Designing a minibinder against a GCN5-related N-acetyltransferase

The surface covered by the binder comprised an exposed strand edge near the target's N-terminus, the largely nonpolar face of the helix that follows it, and neighbouring loops bearing prolines and acidic side chains. The target was a GCN5-related N-acetyltransferase from Pararhodospirillum, and the binder was a 65-residue miniprotein with a short strand and two helices. All structures and outcomes here were model predictions, and experiments might show different effects on binding.

Target sequence: MSPPEILAVGGEAALVLAVLHEAAFAPRRERPWSAGEIRDLLLLPGVSALLAGQDPPLGMVMVQVTAGEAEILTLAVDPEARRCGVGGLMLDHALRLARHQGALTMLLEVAEDNPPALALYNSRDFTPRGRRPRYYSRDDGSTADALILGRCLRDLKG

Starting binder sequence: MRFVEMSELPREDREEILLSHLISFLESAQRRFERAGGRTRRRLSRLIELVSEEIERQLRERAAR

In silico complex, binder last:
């Protein structure tokens, strides 16, 4: 298998990004983002999207950098590729991109009941910063809290 | 490092990469549809339709140039 390729993409990739988002979040009963919503986010200042460029694509991340602070807007990995390290690769590239763009911190929100994502973020030195109650709505009517995690980028190697 | 900024590629290269991704998604969705039932099967049916329509649109656009 060829080495993985990371593609920085724009709005022309919105449908590809949306397909990956749906694959990752529909099993969790979370509303997937449409291609239109993703295109609109990519028009905002400071928003970047990265795609794992294998065929089929294996993952995506969207990040926004504003005024020295970065936020992971979403990170999606094809469920059938979760054991291949794609999430960590995408996150590592997002951290480097954010630092290159001048961010001093990276923040994100993650569902409290998403152990694989929590393990990933913990392994990359994210630590708790807060909680938003009933932040995620599921298509069966249930909700979940968001945990707010953060990390300093000054210590980032690479 | 295997990092590519797609905005720096020629239009034809960007379009070919994205078309290849859409085709790969369609093939994967069709395989999953064969094994799926219920809600998952309905979601995959809609996804197949959406991706197929976009592939056809892009192929028509390329042929017209």
């Amino acid at each position: 298998m060829s080495p993985p390729e990371i593609l920085a993409v724009g709005g022309e990739a919105a449908l590809v990004l949306a397909v990956l988002h749906e694959a990752a979040f529909a099993p969790r009963r979370e509303r997937p983002w449409s291609a239109g919503e993703i295109r609109d986010l990519l028009l905002l200042p400071g928003v970047s999207a990265l795609l794992a460029g294998q065929d089929p694509p294996l993952g995506m991340v969207m990040v926004q950098v504003t005024a020295g602070e970065a936020e992971i807007l979403t990170l999606a990995v094809d469920p059938e590729a979760r054991r291949c390290g794609v999430g960590g690769l995408m996150l590592d590239h997002a951290l480097r991109l954010a630092r290159h763009q001048g961010a001093l911190t990276m923040l994100l929100e993650v569902a409290e009941d998403n152990p694989p994502a929590l393990a990933l973020y913990n392994s990359r030195d994210f630590t708790p910063r807060g909680r938003r109650p009933r932040y995620y709505s599921r298509d069966d009517g249930s909700t979940a809290d968001a945990l707010i995690l953060g990390r300093c980028l000054r210590d980032l190697k690479g | 490092m295997r990092f590519v900024e797609m905005s720096e590629l020629p239009r034809e290269d960007r379009e070919e990469i994205l078309l290849s991704h859409l085709i790969s998604f369609l093939e994967s969705a069709q395989r999953r549809f064969e094994r799926a039932g219920g809600r998952t099967r309905r979601r995959l049916s809609r996804l197949i339709e959406l991706v197929s329509e976009e592939i056809e649109r892009q192929l028509r656009e390329r042929a017209a140039r």

In the starting model, the binder's N-terminal segment paired with the target strand through backbone hydrogen bonds to target Ile6 and Ala8. Its first helix lay across target Val16, Val19 and Pro57, and its second reached target Leu15 and Ala26. Each variant was made from, and compared with, the best design so far, called the template. Edits always refer to the binder.

The thing to know about p.Met6Leu is that it greatly weakened the predicted interaction. Binder Met6, in the loop after the strand, had rested against target Leu7 and Val9. Leucine kept the backbone hydrogen bond to target Ala8 and the contact with Val9, but exchanged Leu7 for Glu12. Both side chains are hydrophobic, so the likely difference was shape: methionine is unbranched and flexible, and may settle where leucine cannot.

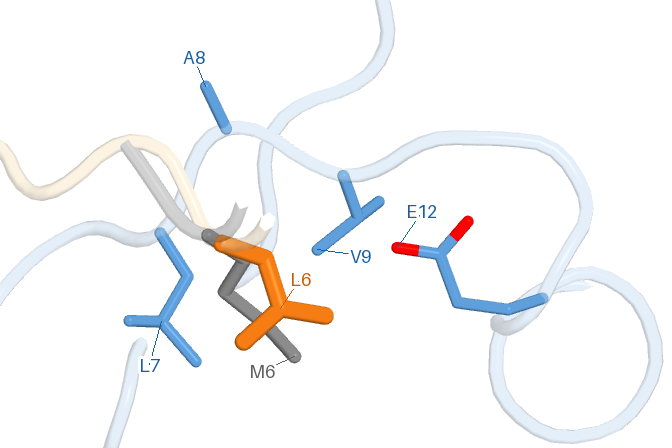
The p.Met6Leu site with target Leu7, Ala8, Val9 and Glu12, with the old side chain in gray, the new one in orange and target residues in blue. Each close-up shows one of several predicted models, with close polar atoms joined by dashes; the description keeps to bonds found in a majority of the models.

Looking at p.Val4Ile + p.His21Val, the predicted binding verdict was unfavorable. On the binder strand, isoleucine preserved the backbone pairing but lost valine's contact with target Glu5. In the first helix, Val21 still met target Val16 and Pro57, while touching Gln54 in place of Asp55. Binder Ser20 also lost its hydrogen bond to target Asp55. Either edit could have been responsible for the decline.

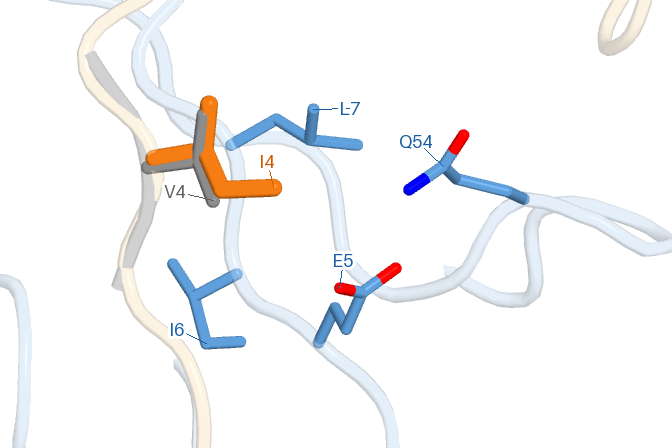
The p.Val4Ile site with target Glu5, Ile6, Leu7 and Gln54.

The computed verdict on the p.Leu50His + p.Glu54Leu variant was severely detrimental. In the second helix, binder Glu54 had lain against target Leu15, which Leu50 only grazed. The variant could not be placed on the target with confidence, so its contacts could not be read. A polar histidine may have been unwelcome beside that leucine, or the binder may have needed its glutamate.

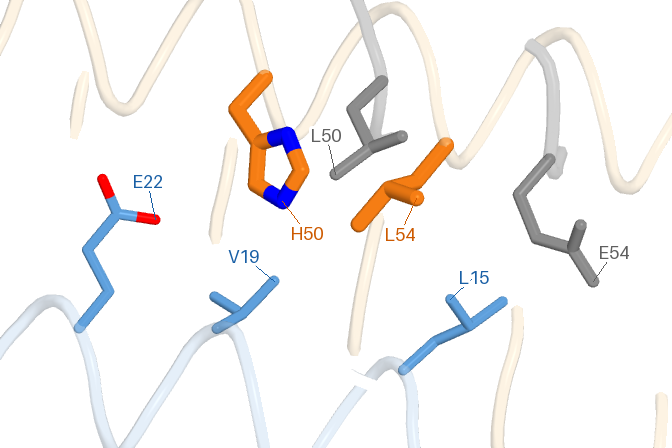
The p.Leu50His + p.Glu54Leu sites with target Leu15, Val19 and Glu22.

Under p.Val4Arg, the predicted affinity moved downward. Arginine retained valine's backbone bonds and its contacts with target Glu5 and Leu7, and added a salt bridge to Glu5. However, binder Arg2 lost its backbone bond to target Ile6. Valine branches at the beta carbon and favors strand geometry, so replacing it may have loosened the pairing by more than an exposed salt bridge could repay.

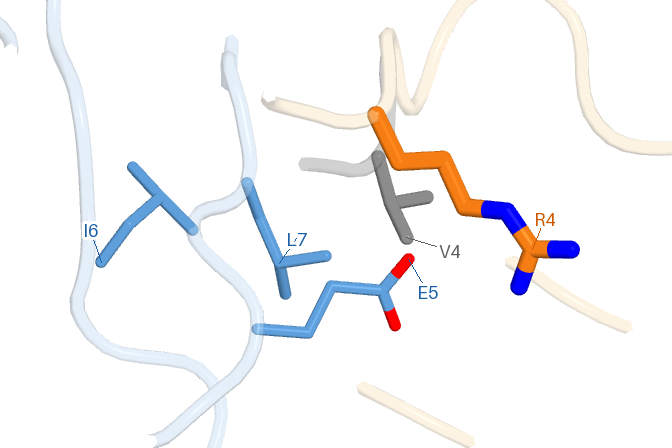
The p.Val4Arg site with target Glu5, Ile6 and Leu7.

According to the prediction, p.Leu22Phe made the binder much worse at holding the target. Binder Leu22, in the first helix, had fitted against target Leu15 and Val16. With phenylalanine there was no reliable binding arrangement to inspect, and the cause remained uncertain. Keeping a side chain hydrophobic was not enough to preserve the modelled complex.

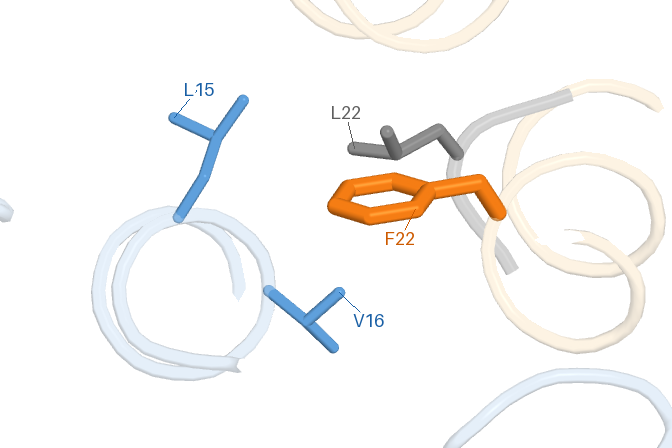
The p.Leu22Phe site with target Leu15 and Val16.

The thing to know about p.His21Val + p.Leu47Gln is that it strengthened the modelled interaction. Val21 kept histidine's contacts with target Val16 and Pro57 and gave up Asp55. In the second helix, Leu47 had only brushed target Val19 and Glu22, whereas glutamine lay against Val19 and hydrogen-bonded to Glu22. A short carbon chain ending in an amide plausibly suits this border between nonpolar and charged surface. Since p.His21Val had also appeared in a poorer variant, glutamine was the tempting explanation, but neither edit was tested alone. Both entered the template.

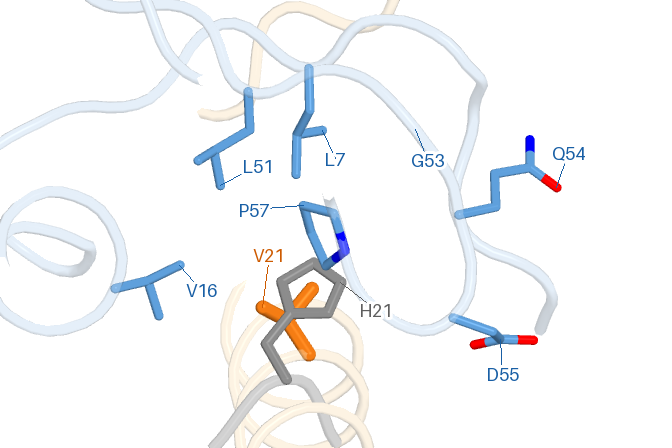
The p.His21Val site with target Val16, Gln54, Asp55 and Pro57.

Looking at p.Arg39Trp, the computed binding verdict was unfavorable. Binder Arg39, in the second helix, sat near the like charge of target Arg29. Tryptophan removed that apparent repulsion and contacted target Ala26 and Pro27, while binder Arg43 lost contact with target Ala23. The ring may have disturbed its neighbour, although the contacts did not clearly account for the result.

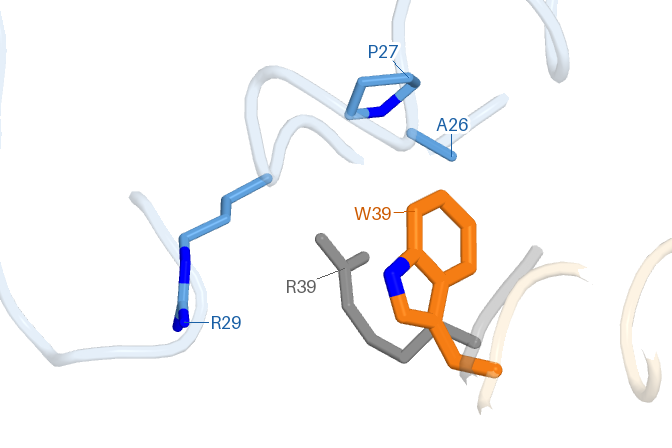
The p.Arg39Trp site with target Ala26, Pro27 and Arg29.

For the p.Phe3Tyr + p.Ser28Phe variant, the predicted effect was inconsequential. On the strand, tyrosine covered target Ile6, Ala8 and His93 just as phenylalanine had. In the first helix, Phe28 met target Pro56, as serine had. Binder Ser24 gained a hydrogen bond to target Asp55, but binder Phe25 lost target Val16, Leu20 and Pro56, so gains and losses may have cancelled. The template was retained.

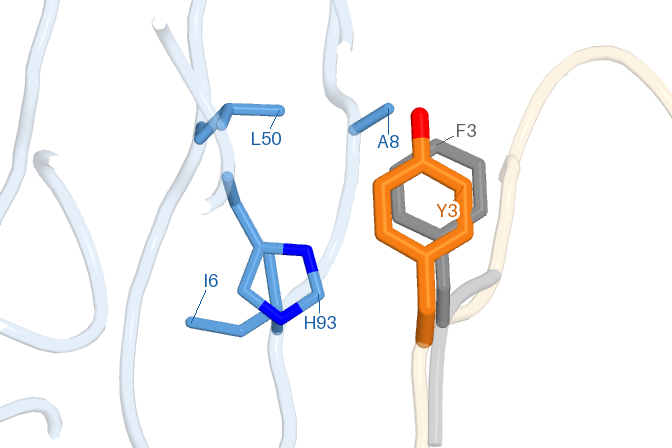
The p.Phe3Tyr site with target Ile6, Ala8, Leu50 and His93.

Under p.Phe3Thr + p.Met6Trp, the computed affinity fell sharply. Threonine still touched target Ile6 and Ala8, and hydrogen-bonded to His93 where the ring had rested on it. Trp6 reached target Leu7, Val9 and Glu12, with a hydrogen bond to the last. Yet binder Arg2 lost its backbone bond to target Ile6. Shrinking one hydrophobic side chain and enlarging the other may have unsettled the strand despite the new polar contacts.

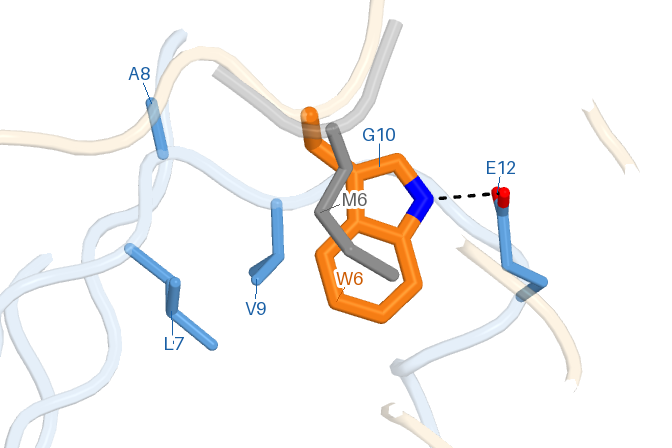
The p.Met6Trp site with target Leu7, Ala8, Val9 and Glu12.

According to the prediction, p.Ala29Leu made the binder better at holding the target. Binder Ala29, in the first helix, had made no persistent contact, whereas leucine reached target Val19. Small shifts followed elsewhere, including a hydrogen bond from binder Ser24 to the backbone of target Gln54. Leucine is comfortable in a helix and probably buried nonpolar surface that alanine was too short to cover. This single edit was carried into the template.

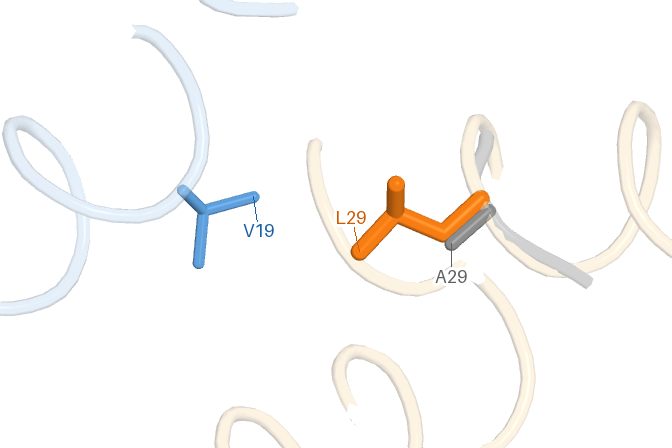
The p.Ala29Leu site with target Val19.

The thing to know about p.Phe25Leu + p.Gln47Arg is that it left the predicted interaction essentially unchanged. In the first helix, Leu25 kept the ring's contacts with target Val16, Val19 and Pro57 but fell short of Leu20. Arg47 formed a salt bridge to target Glu22 and left Val19, while binder Arg46 lost its own bridge to Glu22. One arginine seemed merely to have replaced another as the acid's partner. Neither edit was kept from this variant.

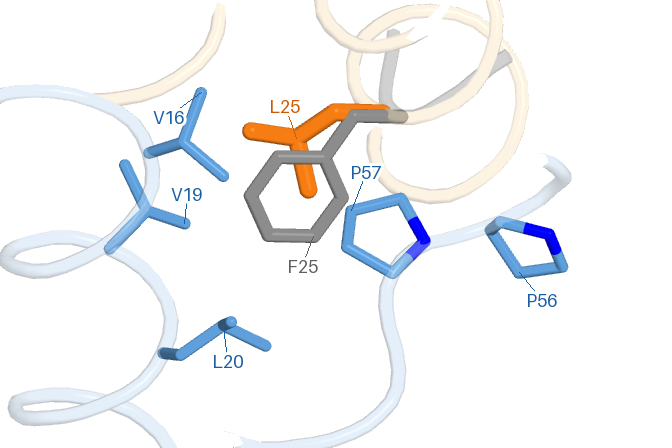
The p.Phe25Leu site with target Val16, Val19, Leu20 and Pro57.

Looking at p.Val21Leu + p.Ser24Asn, the modelled binding verdict was neutral. Leu21 moved away from target Val16 and Pro57 toward Leu51, remaining against Gln54. One helical turn along, asparagine reproduced serine's hydrogen bond to the backbone of target Gln54 and its contact with Asp55. Trading one nonpolar contact for another while conserving a hydrogen bond could explain the small effect, and the template stood.

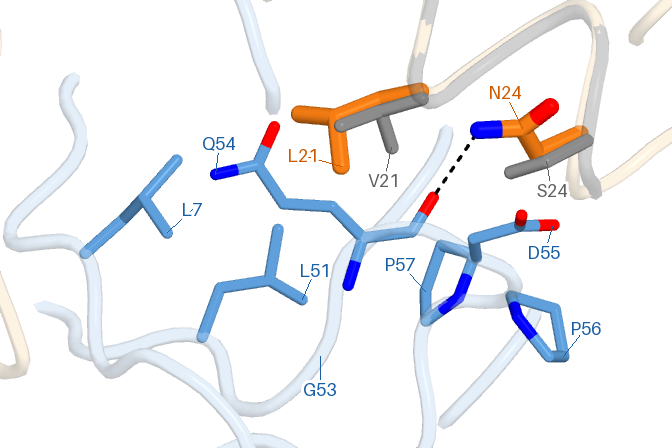
The p.Val21Leu + p.Ser24Asn sites with target Leu51, Gln54, Asp55 and Pro57.

The computed verdict on the p.Leu18Ala + p.Arg43Val variant was strongly detrimental. Binder Leu18, in the first helix, had leaned on target Glu12, and Arg43, in the second, on target Glu22 and Ala23. Both shorter replacements scarcely reached the target. Binder Val21 and Leu29 also lost target Val16 and Val19, respectively. The long side chains may have helped seat the helices, though their separate contributions were unknown.

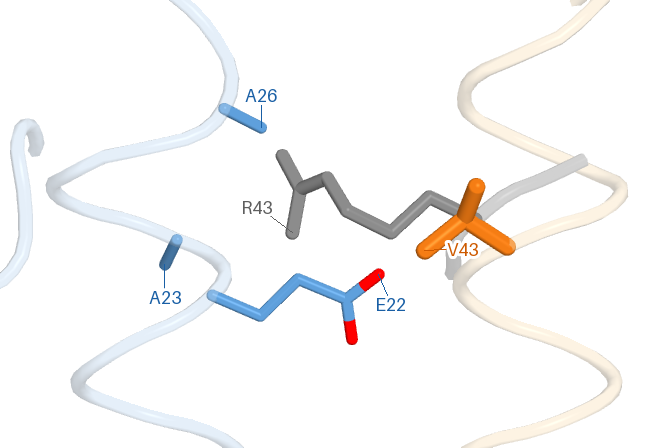
The p.Arg43Val site with target Glu22, Ala23 and Ala26.

Under p.Ile17Phe + p.Arg32Leu, the predicted affinity dropped a long way. Both positions lay in the first helix. Phe17 made firmer contact with target Leu7 and Gln54 than isoleucine had. Leu32 still touched target Glu80 but could not replace arginine's salt bridge to Asp78. Removing a positive charge beside two acids was a plausible cost, but the new ring may also have contributed, since binder Leu22 lost target Val16.

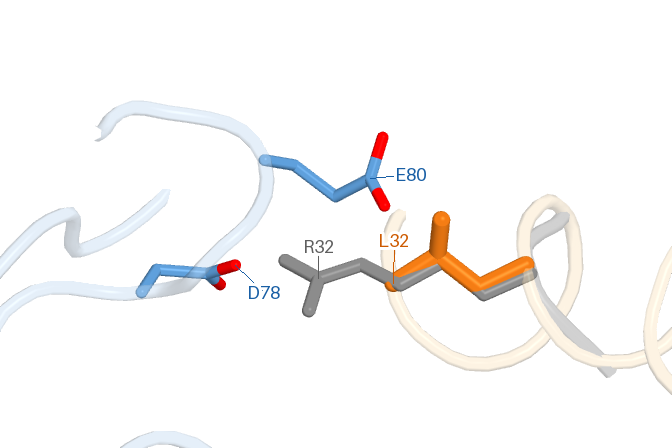
The p.Arg32Leu site with target Asp78 and Glu80.

According to the prediction, p.Leu22Tyr + p.Ser24Thr made the binder no better or worse at holding the target. Tyr22 kept leucine's contact with target Val16, added Leu15 and hydrogen-bonded to the backbone of Glu12. Thr24 stayed against target Asp55 but lost serine's bond to the Gln54 backbone. Bulk alone therefore seemed a poor explanation for the earlier result with phenylalanine at position 22. The hydroxyl may have anchored this ring, although the template and the accompanying edit also differed. These edits were not adopted.

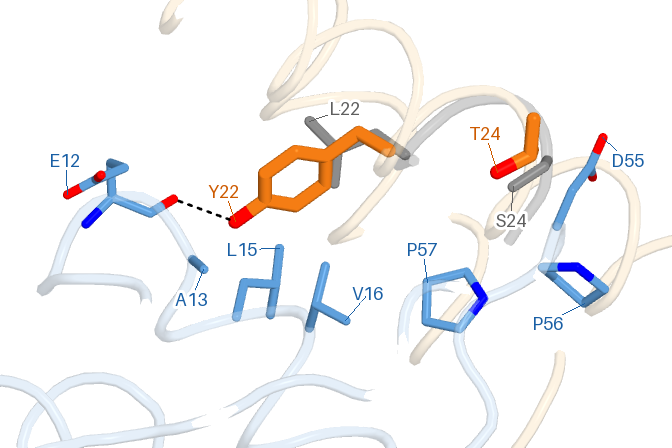
The p.Leu22Tyr + p.Ser24Thr sites with target Glu12, Leu15, Val16 and Asp55.

The thing to know about p.Met6Arg is that it weakened the computed interaction severely. Methionine had contacted target Leu7, Ala8 and Val9 and made a backbone bond to Ala8. Arginine only skimmed target Ala8, Val9 and Gly10, and binder Arg2 lost both its salt bridge to target Glu5 and its backbone bond to Ile6. Together with the leucine and tryptophan variants, this suggested that the site needed a side chain both slender and nonpolar.

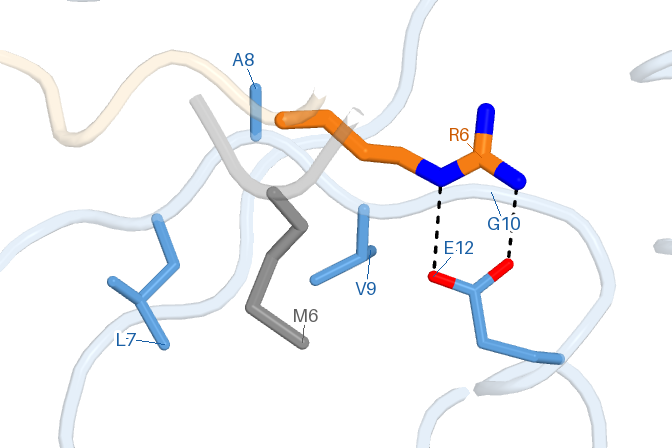
The p.Met6Arg site with target Leu7, Ala8, Val9 and Gly10.

Looking at p.Ile17Leu + p.Phe25Tyr, the predicted binding verdict was neutral. Leu17 settled against target Leu7 and Gln54, which isoleucine had hardly reached. Tyr25 preserved the contacts with target Val16, Val19, Leu20 and Pro57 and added a hydrogen bond to the Leu20 backbone. Meanwhile, binder Met6 lost side-chain contacts and Arg2 lost its salt bridge, perhaps offsetting the gains. The template did not change.

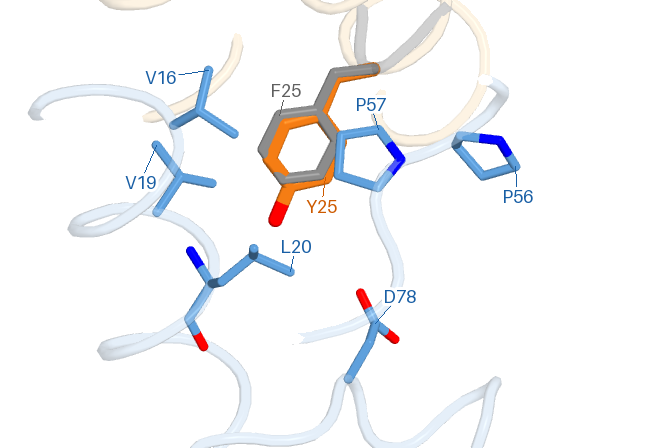
The p.Phe25Tyr site with target Val16, Val19, Leu20 and Pro57.

For the p.Met1Ser + p.Phe25Leu variant, the computed effect was beneficial. At the binder's N-terminus, methionine had made only glancing contact with target Pro3, while the smaller serine sat against Pro3 and Leu89. Leu25 again kept target Val16, Val19 and Pro57 and gave up Leu20. Binder Val51 gained target Leu15, and binder Ser24 switched its hydrogen bond to target Asp55. Those shifts had also accompanied p.Phe25Leu in its neutral pairing, which hinted at a role for serine without isolating it. Both edits were kept.

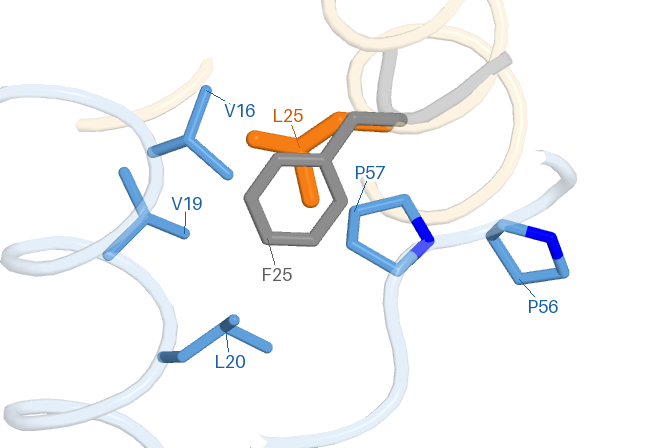
The p.Phe25Leu site with target Val16, Val19, Leu20 and Pro57.

This was the best design overall, carrying p.Met1Ser + p.His21Val + p.Phe25Leu + p.Ala29Leu + p.Leu47Gln. It was predicted to bind far better than the starting design, and its interface was modelled with confidence.

Final binder sequence: SRFVEMSELPREDREEILLSVLISLLESLQRRFERAGGRTRRRLSRQIELVSEEIERQLRERAAR

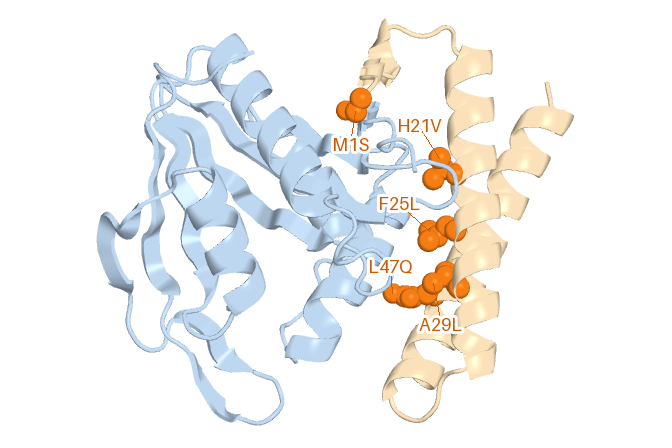
The whole final complex, with the target in pale blue, the binder in pale orange and side chains that differ from the start as orange spheres.

The predictions favored, first, an intact backbone pairing with target Ile6 and Ala8, supported by an aromatic ring at binder position 3, valine at 4 and methionine at 6. Second, they favored nonpolar cover over target Val16, Val19 and Pro57, supplied by binder Val21, Leu22, Leu25 and Leu29, with binder Leu50, Val51 and Glu54 against target Leu15. Leu29 was the only improvement shown by a single edit. Around this core, the favored design placed small polar residues at binder positions 1 and 24, glutamine and arginines beside target Glu22, and Arg32 and Arg35 by the acidic loop holding target Asp78 and Glu80.

The predictions argued against replacing binder Met6, and against arginine at 4, phenylalanine at 22 or tryptophan at 39. They also disfavored shortening Leu18 and Arg43, and the variants that removed Arg32 or replaced Leu50 and Glu54, though that evidence came from paired edits. Extra hydrogen bonds and salt bridges offered little predicted benefit when the strand pairing or nonpolar cover suffered at the same time.